Interviewer: The site has a lone aromatic residue, a phenylalanine, among small hydrophobic side chains and charged groups. It belongs to a response regulator transcription factor from Actinomycetota, possibly just one domain.

The target sequence is: MVAPQEQKIRVLVVDDDPDFVEAAKVSLAVDRRIEVVGGAASGEEAVKQAAVLRPEVVAMDVVMPGLDGLEATRLIRKDQPECRVVLVSGSIFVERGDEGFEAARAAGASAYVVKSRAVLDLAEVVVSVARSTGNVPTSRPDPEPFSPPNTSR

The starting 64-residue minibinder is: GKRAQIRAEIDSVEDPEVLRQLLPAFRFPYKILGDISDEEFQQFLQRIREIGAELLRRRRARQQ

Predicted structure:
Amino acid sequence: MVAPQEQKIRVLVVDDDPDFVEAAKVSLAVDRRIEVVGGAASGEEAVKQAAVLRPEVVAMDVVMPGLDGLEATRLIRKDQPECRVVLVSGSIFVERGDEGFEAARAAGASAYVVKSRAVLDLAEVVVSVARSTGNVPTSRPDPEPFSPPNTSR
Amino acid sequence: GKRAQIRAEIDSVEDPEVLRQLLPAFRFPYKILGDISDEEFQQFLQRIREIGAELLRRRRARQQ
Repeated sequence: MVAPQEQKIRVLVVDDDPDFVEAAKVSLAVDRRIEVVGGAASGEEAVKQAAVLRPEVVAMDVVMPGLDGLEATRLIRKDQPECRVVLVSGSIFVERGDEGFEAARAAGASAYVVKSRAVLDLAEVVVSVARSTGNVPTSRPDPEPFSPPNTSR
Repeated sequence: GKRAQIRAEIDSVEDPEVLRQLLPAFRFPYKILGDISDEEFQQFLQRIREIGAELLRRRRARQQ
């Protein structure tokens, strides 16, 4: 019997690389605080799946053919303001520095994770942004969930 | 090298169902080996071991 307070954070994982989707799903699924409710292979599918599954958090790849992750984030956030988005970015997006962060913030993302570190970092970032959503969504995400993972020291 | 270490980790997973669930996580690192440091790679391997242990623990709990 599952305890009543074990309400899991419902997460949708989005990336056009199926190996990444499955790696992220297994790394998230072993966290007792998280339930992976689905996966999507494109920005278009992500928008559709978010409407159907109503996840609390979407882990969204930035660079995808067609509708990219920034635009998909804008669409999901407009339709579901309570849905938090964690962007997952490759090294190129991170190397763009402040421009990448500003684009992510402008799209409405709550945080980001470097894709090469997602198996290590994504679960804690998901939990962090989900807890922060209890305070009210604003044009500025909570500083810690939006900040780069603290492994850059 | 890193490819050999990944293969060793795969070979060390004795439970077939745990291995099946972990295989996608092992395939992704081959795409980023040039982008991660040796330290990050070791952290990745340790994380995969932890995921595998938790998957095995859950299988055993369901059998009870």

How do they meet?

Designer: The binder's second helix lies by that phenylalanine, the target's Phe20, and its third runs past the target's Val30 and Leu120. Every structure and binding outcome here is computed rather than measured.

Interviewer: After Ile10→Lys, does predicted binding go down?

Designer: Yes, sharply, and no reliable pose emerges. Ile10, in the binder's first helix, has no stable target contact, so the interface doesn't explain this. A charge there may disrupt the binder's own hydrophobic packing.

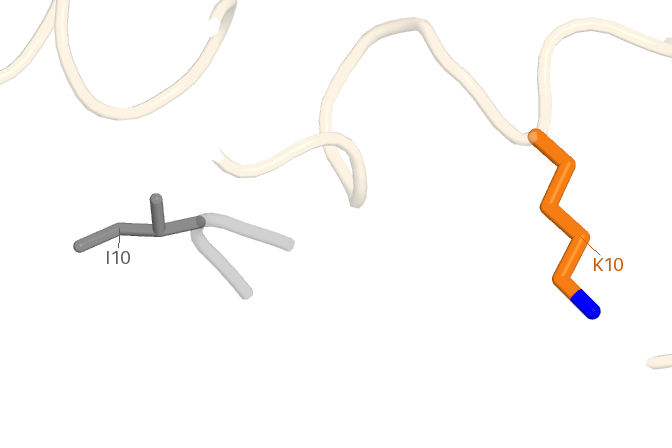
Ile10→Lys laid onto the earlier pose, with the old side chain gray, the new one orange, and no target residue (blue in these close-ups) near enough to draw. Here and below, any dashes link polar atoms that lie close in one sampled model; the text counts only contacts that most of the models share.

Interviewer: Is the binder predicted to bind better with Gln43→Pro?

Designer: No, about the same. Gln43, in the third helix, rests against the target's Leu120, which proline only grazes, while the binder's Glu40 gains packing on the target's Arg117. Proline often strains helices, but seems tolerated here. The starting design stays.

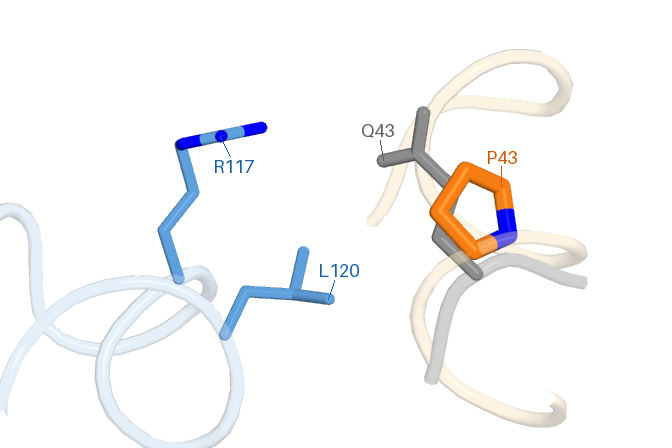
Gln43→Pro with the target's Arg117 and Leu120.

Interviewer: True or false: Phe44→Trp + Arg47→Gln would cost some predicted binding.

Designer: True, binding is lost, and the pose becomes uncertain. In the third helix, Phe44 packs against the target's Val119. Arg47 lies on Val119 and Leu120 and hydrogen-bonds to the target backbone at Ser27 and Val119. Tryptophan may be too bulky or glutamine too short, but this variant can't separate them.

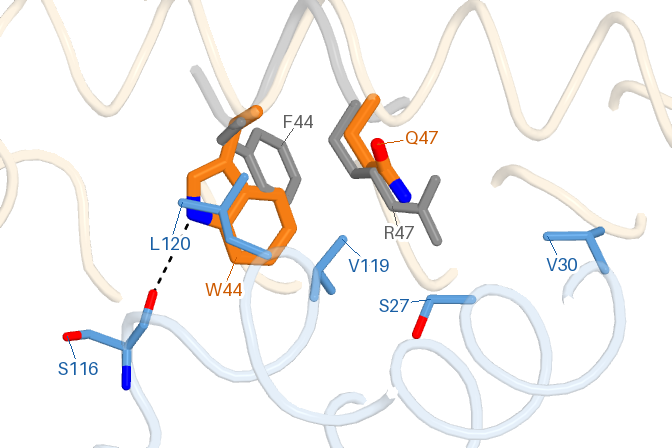
Phe44→Trp + Arg47→Gln with the target's Ser27, Val30, Ser116, Val119 and Leu120.

Interviewer: With Arg47→Thr alone, does modelled binding fall?

Designer: Yes, it falls, again without a dependable pose. Arginine offers a long stem for packing and a tip that donates hydrogen bonds. Short, branched threonine probably reaches neither the target's hydrophobic patch nor its backbone.

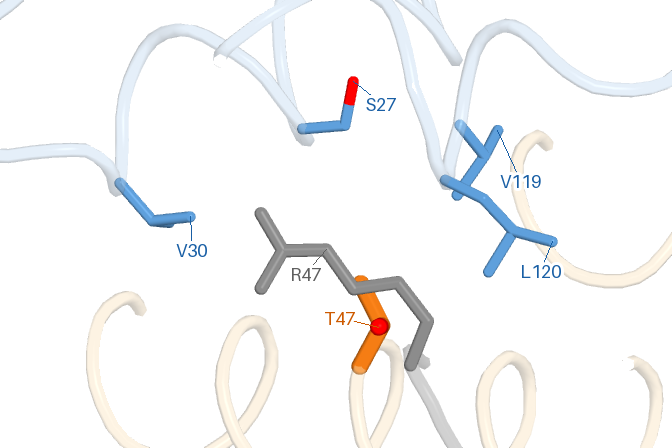
Arg47→Thr with the target's Ser27, Val30, Val119 and Leu120.

Interviewer: Should we expect better binding with Leu55→Glu?

Designer: No, the prediction is far worse, with no trustworthy placement. Leu55, further along the third helix, covers the target's Val26 and Val30. Putting a carboxylate against valines likely strips away its water with nothing to compensate.

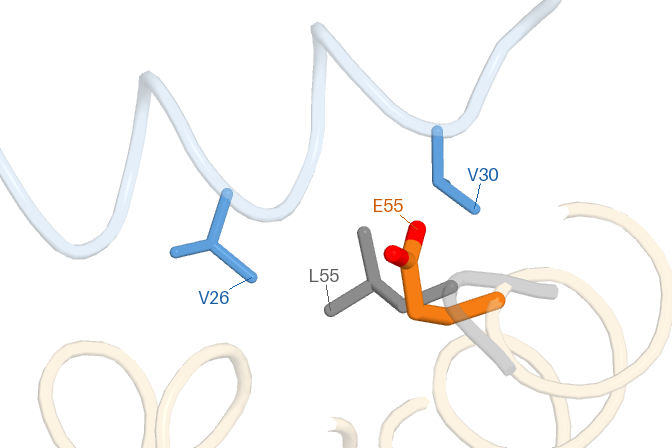
Leu55→Glu with the target's Val26 and Val30.

Interviewer: True or false: Phe44→His + Glu54→Phe would weaken predicted binding.

Designer: False; binding is retained at about the same level. His44 trades the target's Val119 for Leu120 and a hydrogen bond to Ser116's backbone. Phe54 keeps glutamate's contact with the target's Val30 and adds Ala29, and the binder's Ile51 reaches Val26. However, the binder's Leu55 and Arg58 stop packing on Val30, and Arg58 loses its bond to Ala29. Gains and losses may cancel, and neither substitution is kept.

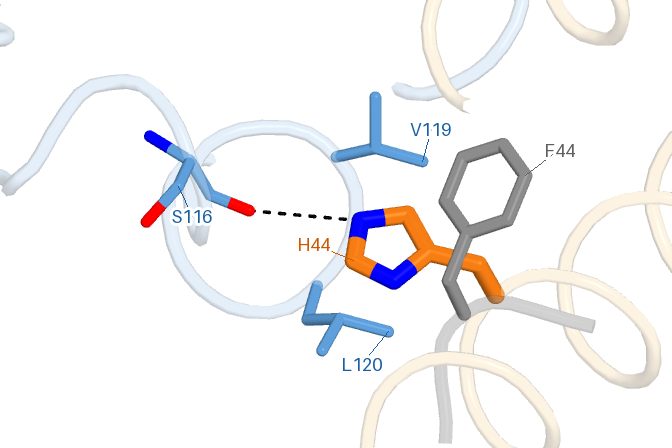
Phe44→His with the target's Ser116, Val119 and Leu120.

Interviewer: Does computed binding drop after Pro24→Asn?

Designer: No, it stays roughly level, though the pose shifts. Pro24, in the second helix, touches the target's Glu22, whereas asparagine finds no lasting partner. The binder's Leu22, Ala25 and Phe26 pick up the target's Ala23, Asp19 and Phe20, respectively. That may offset losing Arg27's salt bridge to Asp19, Phe28's packing on Phe20 and Ile51's on Val30. Proline stays.

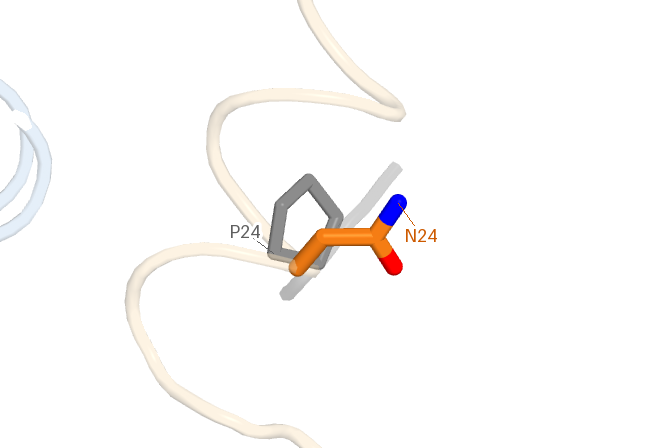
Pro24→Asn with the old binder laid onto the new pose and no target residue near enough to draw.

Interviewer: Does Leu23→Glu give better predicted binding?

Designer: Yes, better, and this becomes the best design so far. Neither side chain holds a contact with the target from this second-helix position, so contacts don't account for the gain. Glutamate may simply suit a spot exposed to water.

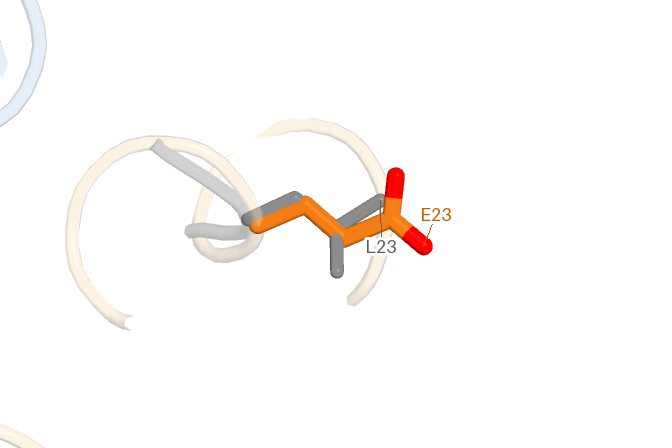
Leu23→Glu with no target residue near enough to draw.

Interviewer: True or false: adding Arg47→Met would cost modelled binding.

Designer: True, a great deal, and no convincing pose remains. In the best design so far, Arg47 packs on the target's Val119 and Leu120 and bonds to Ser27's backbone. Methionine is long and hydrophobic, so length alone seems insufficient. Like threonine, it lacks arginine's charged tip.

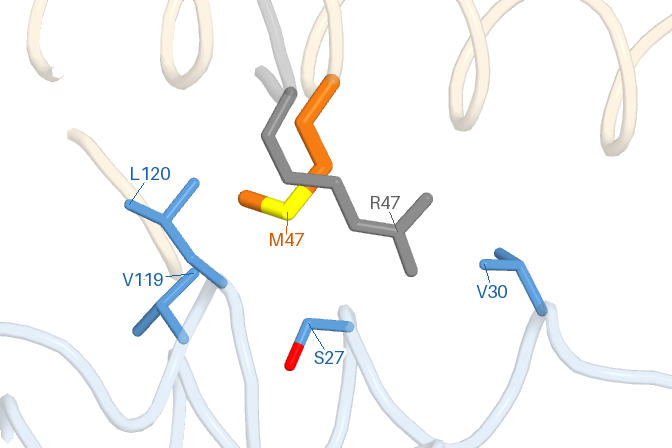
Arg47→Met with the target's Ser27, Val30, Val119 and Leu120.

Interviewer: After Phe28→Ala + Gln43→Tyr, does expected binding decline?

Designer: Yes, steeply, leaving the pose unresolved. Phe28, in the second helix, sits against the target's Phe20 and Lys115, and alanine would leave much of that space empty. Tyrosine might also crowd the target's Leu120, where Gln43 rests. The lost ring is a plausible cause, but it isn't isolated.

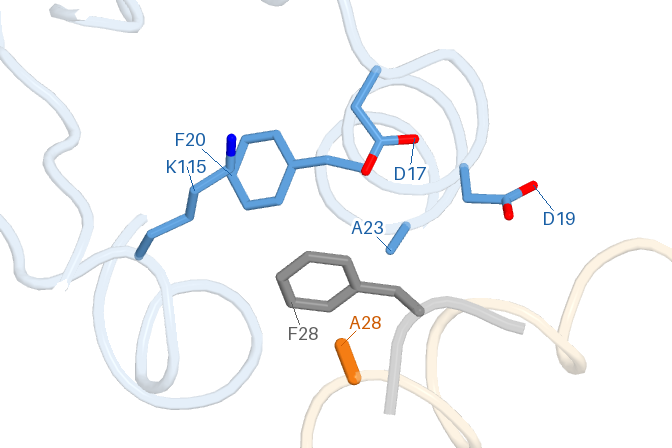
Phe28→Ala with the target's Asp17, Asp19, Phe20, Ala23 and Lys115.

Interviewer: Is binding predicted to improve with Tyr30→Lys?

Designer: No, it gets worse. Neither residue engages the target consistently, but neighbors in the second helix change. Pro24, Arg27 and Phe28 lose their packing on the target's Glu22, Asp19 and Phe20, respectively, while Phe26 gains the target's Val119. Tyrosine may help hold this helix in position.

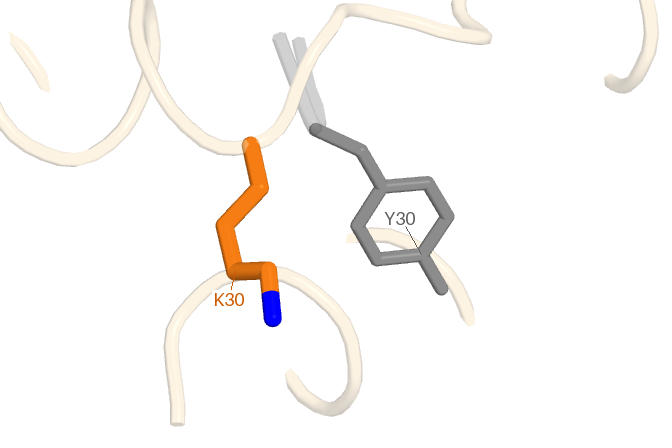
Tyr30→Lys with the old binder laid onto the new pose and no target residue near enough to draw.

Interviewer: True or false: Arg58→Tyr would reduce computed binding.

Designer: True, it weakens. Near the end of the third helix, Arg58 packs on the target's Val30 and hydrogen-bonds to the backbone of Ala29 and Val30. Carbonyls at the end of a target helix are natural partners for arginine. Tyrosine keeps none of this, and a new bond from the binder's Gln43 to the target's Arg117 apparently can't compensate.

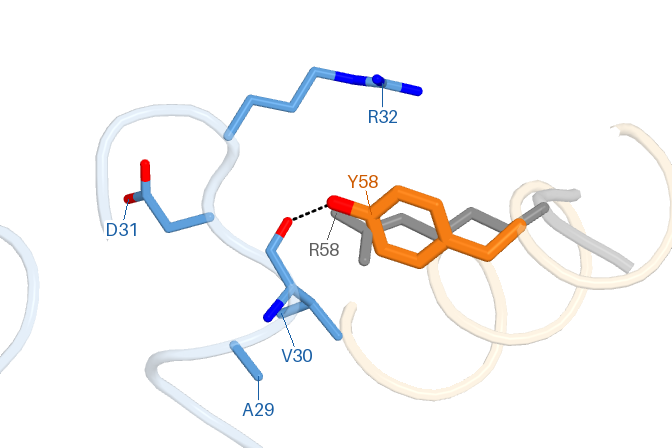
Arg58→Tyr with the target's Ala29, Val30, Asp31 and Arg32.

Interviewer: Does predicted binding go down after Lys31→Met?

Designer: Yes, it goes down. From the second helix, Lys31 forms salt bridges with the target's Asp17 and Asp19. Methionine has a similar shape but no charge, and holds neither, although the binder's Pro24 gains the target's Ala23. This acidic patch appears to want a positive partner.

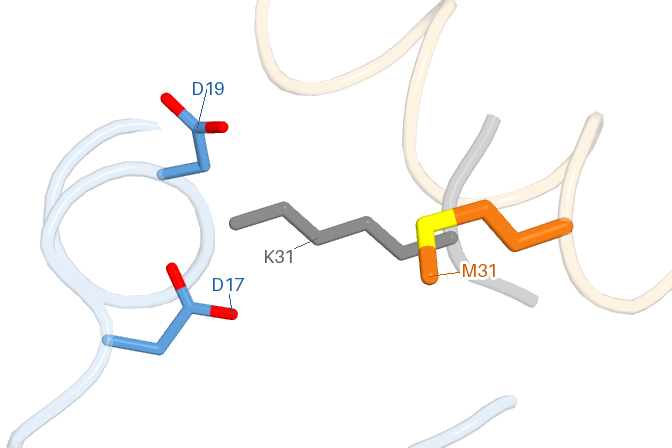
Lys31→Met with the target's Asp17 and Asp19.

Interviewer: Does the binder bind better in the model with Phe44→Thr?

Designer: Yes, better, so it joins Glu23 in the best design so far. Phenylalanine's packing on the target's Val119 gives way to a light touch on Leu120. The binder's Glu40 gains packing on the target's Arg117, while Arg47 loses its bond to Ser27. These contacts don't clearly explain the gain, but together with the histidine variant they suggest that a large hydrophobic ring is unnecessary here.

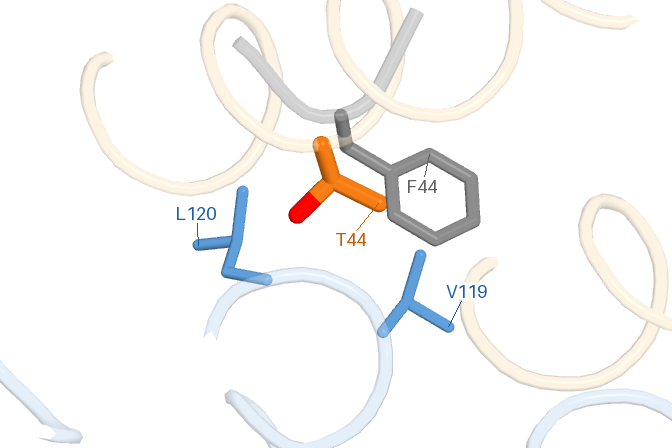
Phe44→Thr with the target's Val119 and Leu120.

Interviewer: True or false: Pro29→Leu + Asp35→Glu would cost some expected binding.

Designer: False; the predicted gain is large, and both are carried forward. Neither original residue contacts the target steadily, nor does Leu29, and Glu35 only brushes the target's Ser116. Elsewhere, the binder's Pro24, Ala25 and Leu55 gain packing on the target's Asp19, Ala23 and Val26, respectively, while Glu40 loses its packing on Arg117. Replacing proline might let the second helix settle better, but neither substitution can take the credit alone.

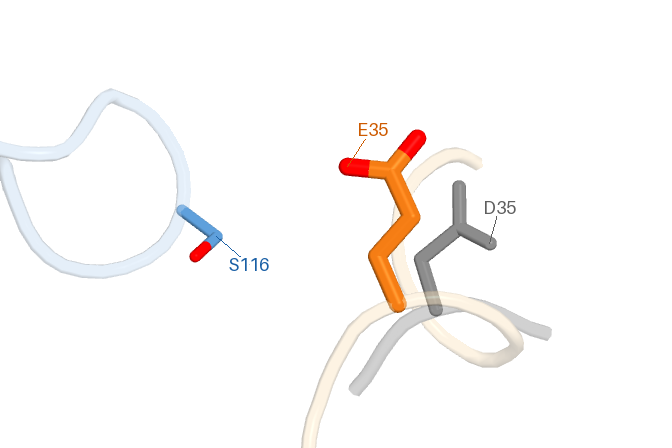
Asp35→Glu with the target's Ser116.

Interviewer: After Gln21→Asn, is modelled binding lower?

Designer: No, it is about level. Both amides just skim the target's Val26 from the second helix, so shortening the side chain probably matters little. Glutamine stays.

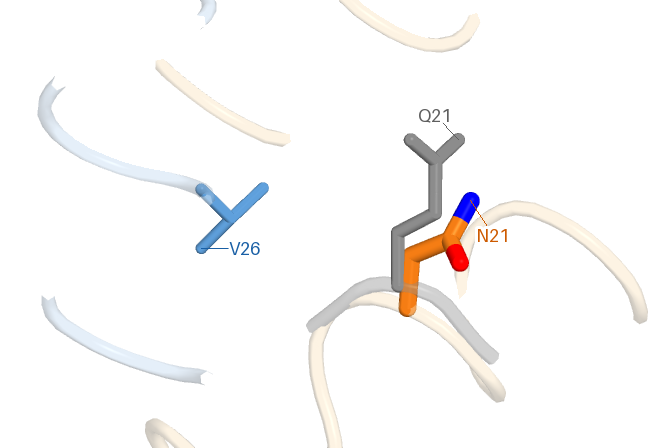
Gln21→Asn with the target's Val26.

Interviewer: Which design comes out best overall?

Designer: The one with Leu23→Glu + Pro29→Leu + Asp35→Glu + Phe44→Thr. It is predicted to bind far better than the start, with a confidently modelled interface in which Thr44 now rests on the target's Val119.

Its sequence is: GKRAQIRAEIDSVEDPEVLRQLEPAFRFLYKILGEISDEEFQQTLQRIREIGAELLRRRRARQQ

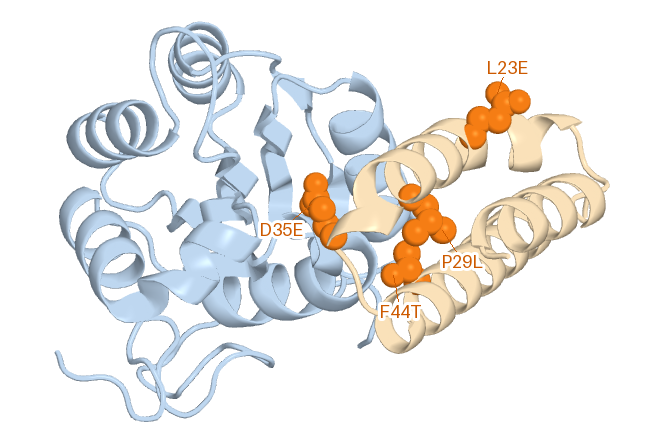
The final complex, with the target pale blue, the binder pale orange and the side chains that differ from the start as orange spheres.

Interviewer: What does this target want from a binder?

Designer: The predictions favor positive charge facing the target's Asp17 and Asp19, supplied by the binder's Lys31 with Arg27 alongside. They favor hydrophobic cover for the target's Val26 and Val30, from Leu55 and Ile51, and probably a ring at binder position 28 against Phe20 and Lys115. Arginine is preferred at binder position 47, across the target's Val119 and Leu120, and at 58, bonding to the backbone of Ala29 and Val30. The binder's Glu40 adds a salt bridge to Arg117, and small, polar threonine suits position 44.

Away from direct contact, the predictions favor keeping the binder's Ile10 and Tyr30, with glutamate at 23 and the pairing of Leu29 with Glu35. Positions 21, 24 and 43 tolerate some change. What they disfavor is an acid against the target's valines, an uncharged partner for its aspartates, and giving up Arg47 or Arg58.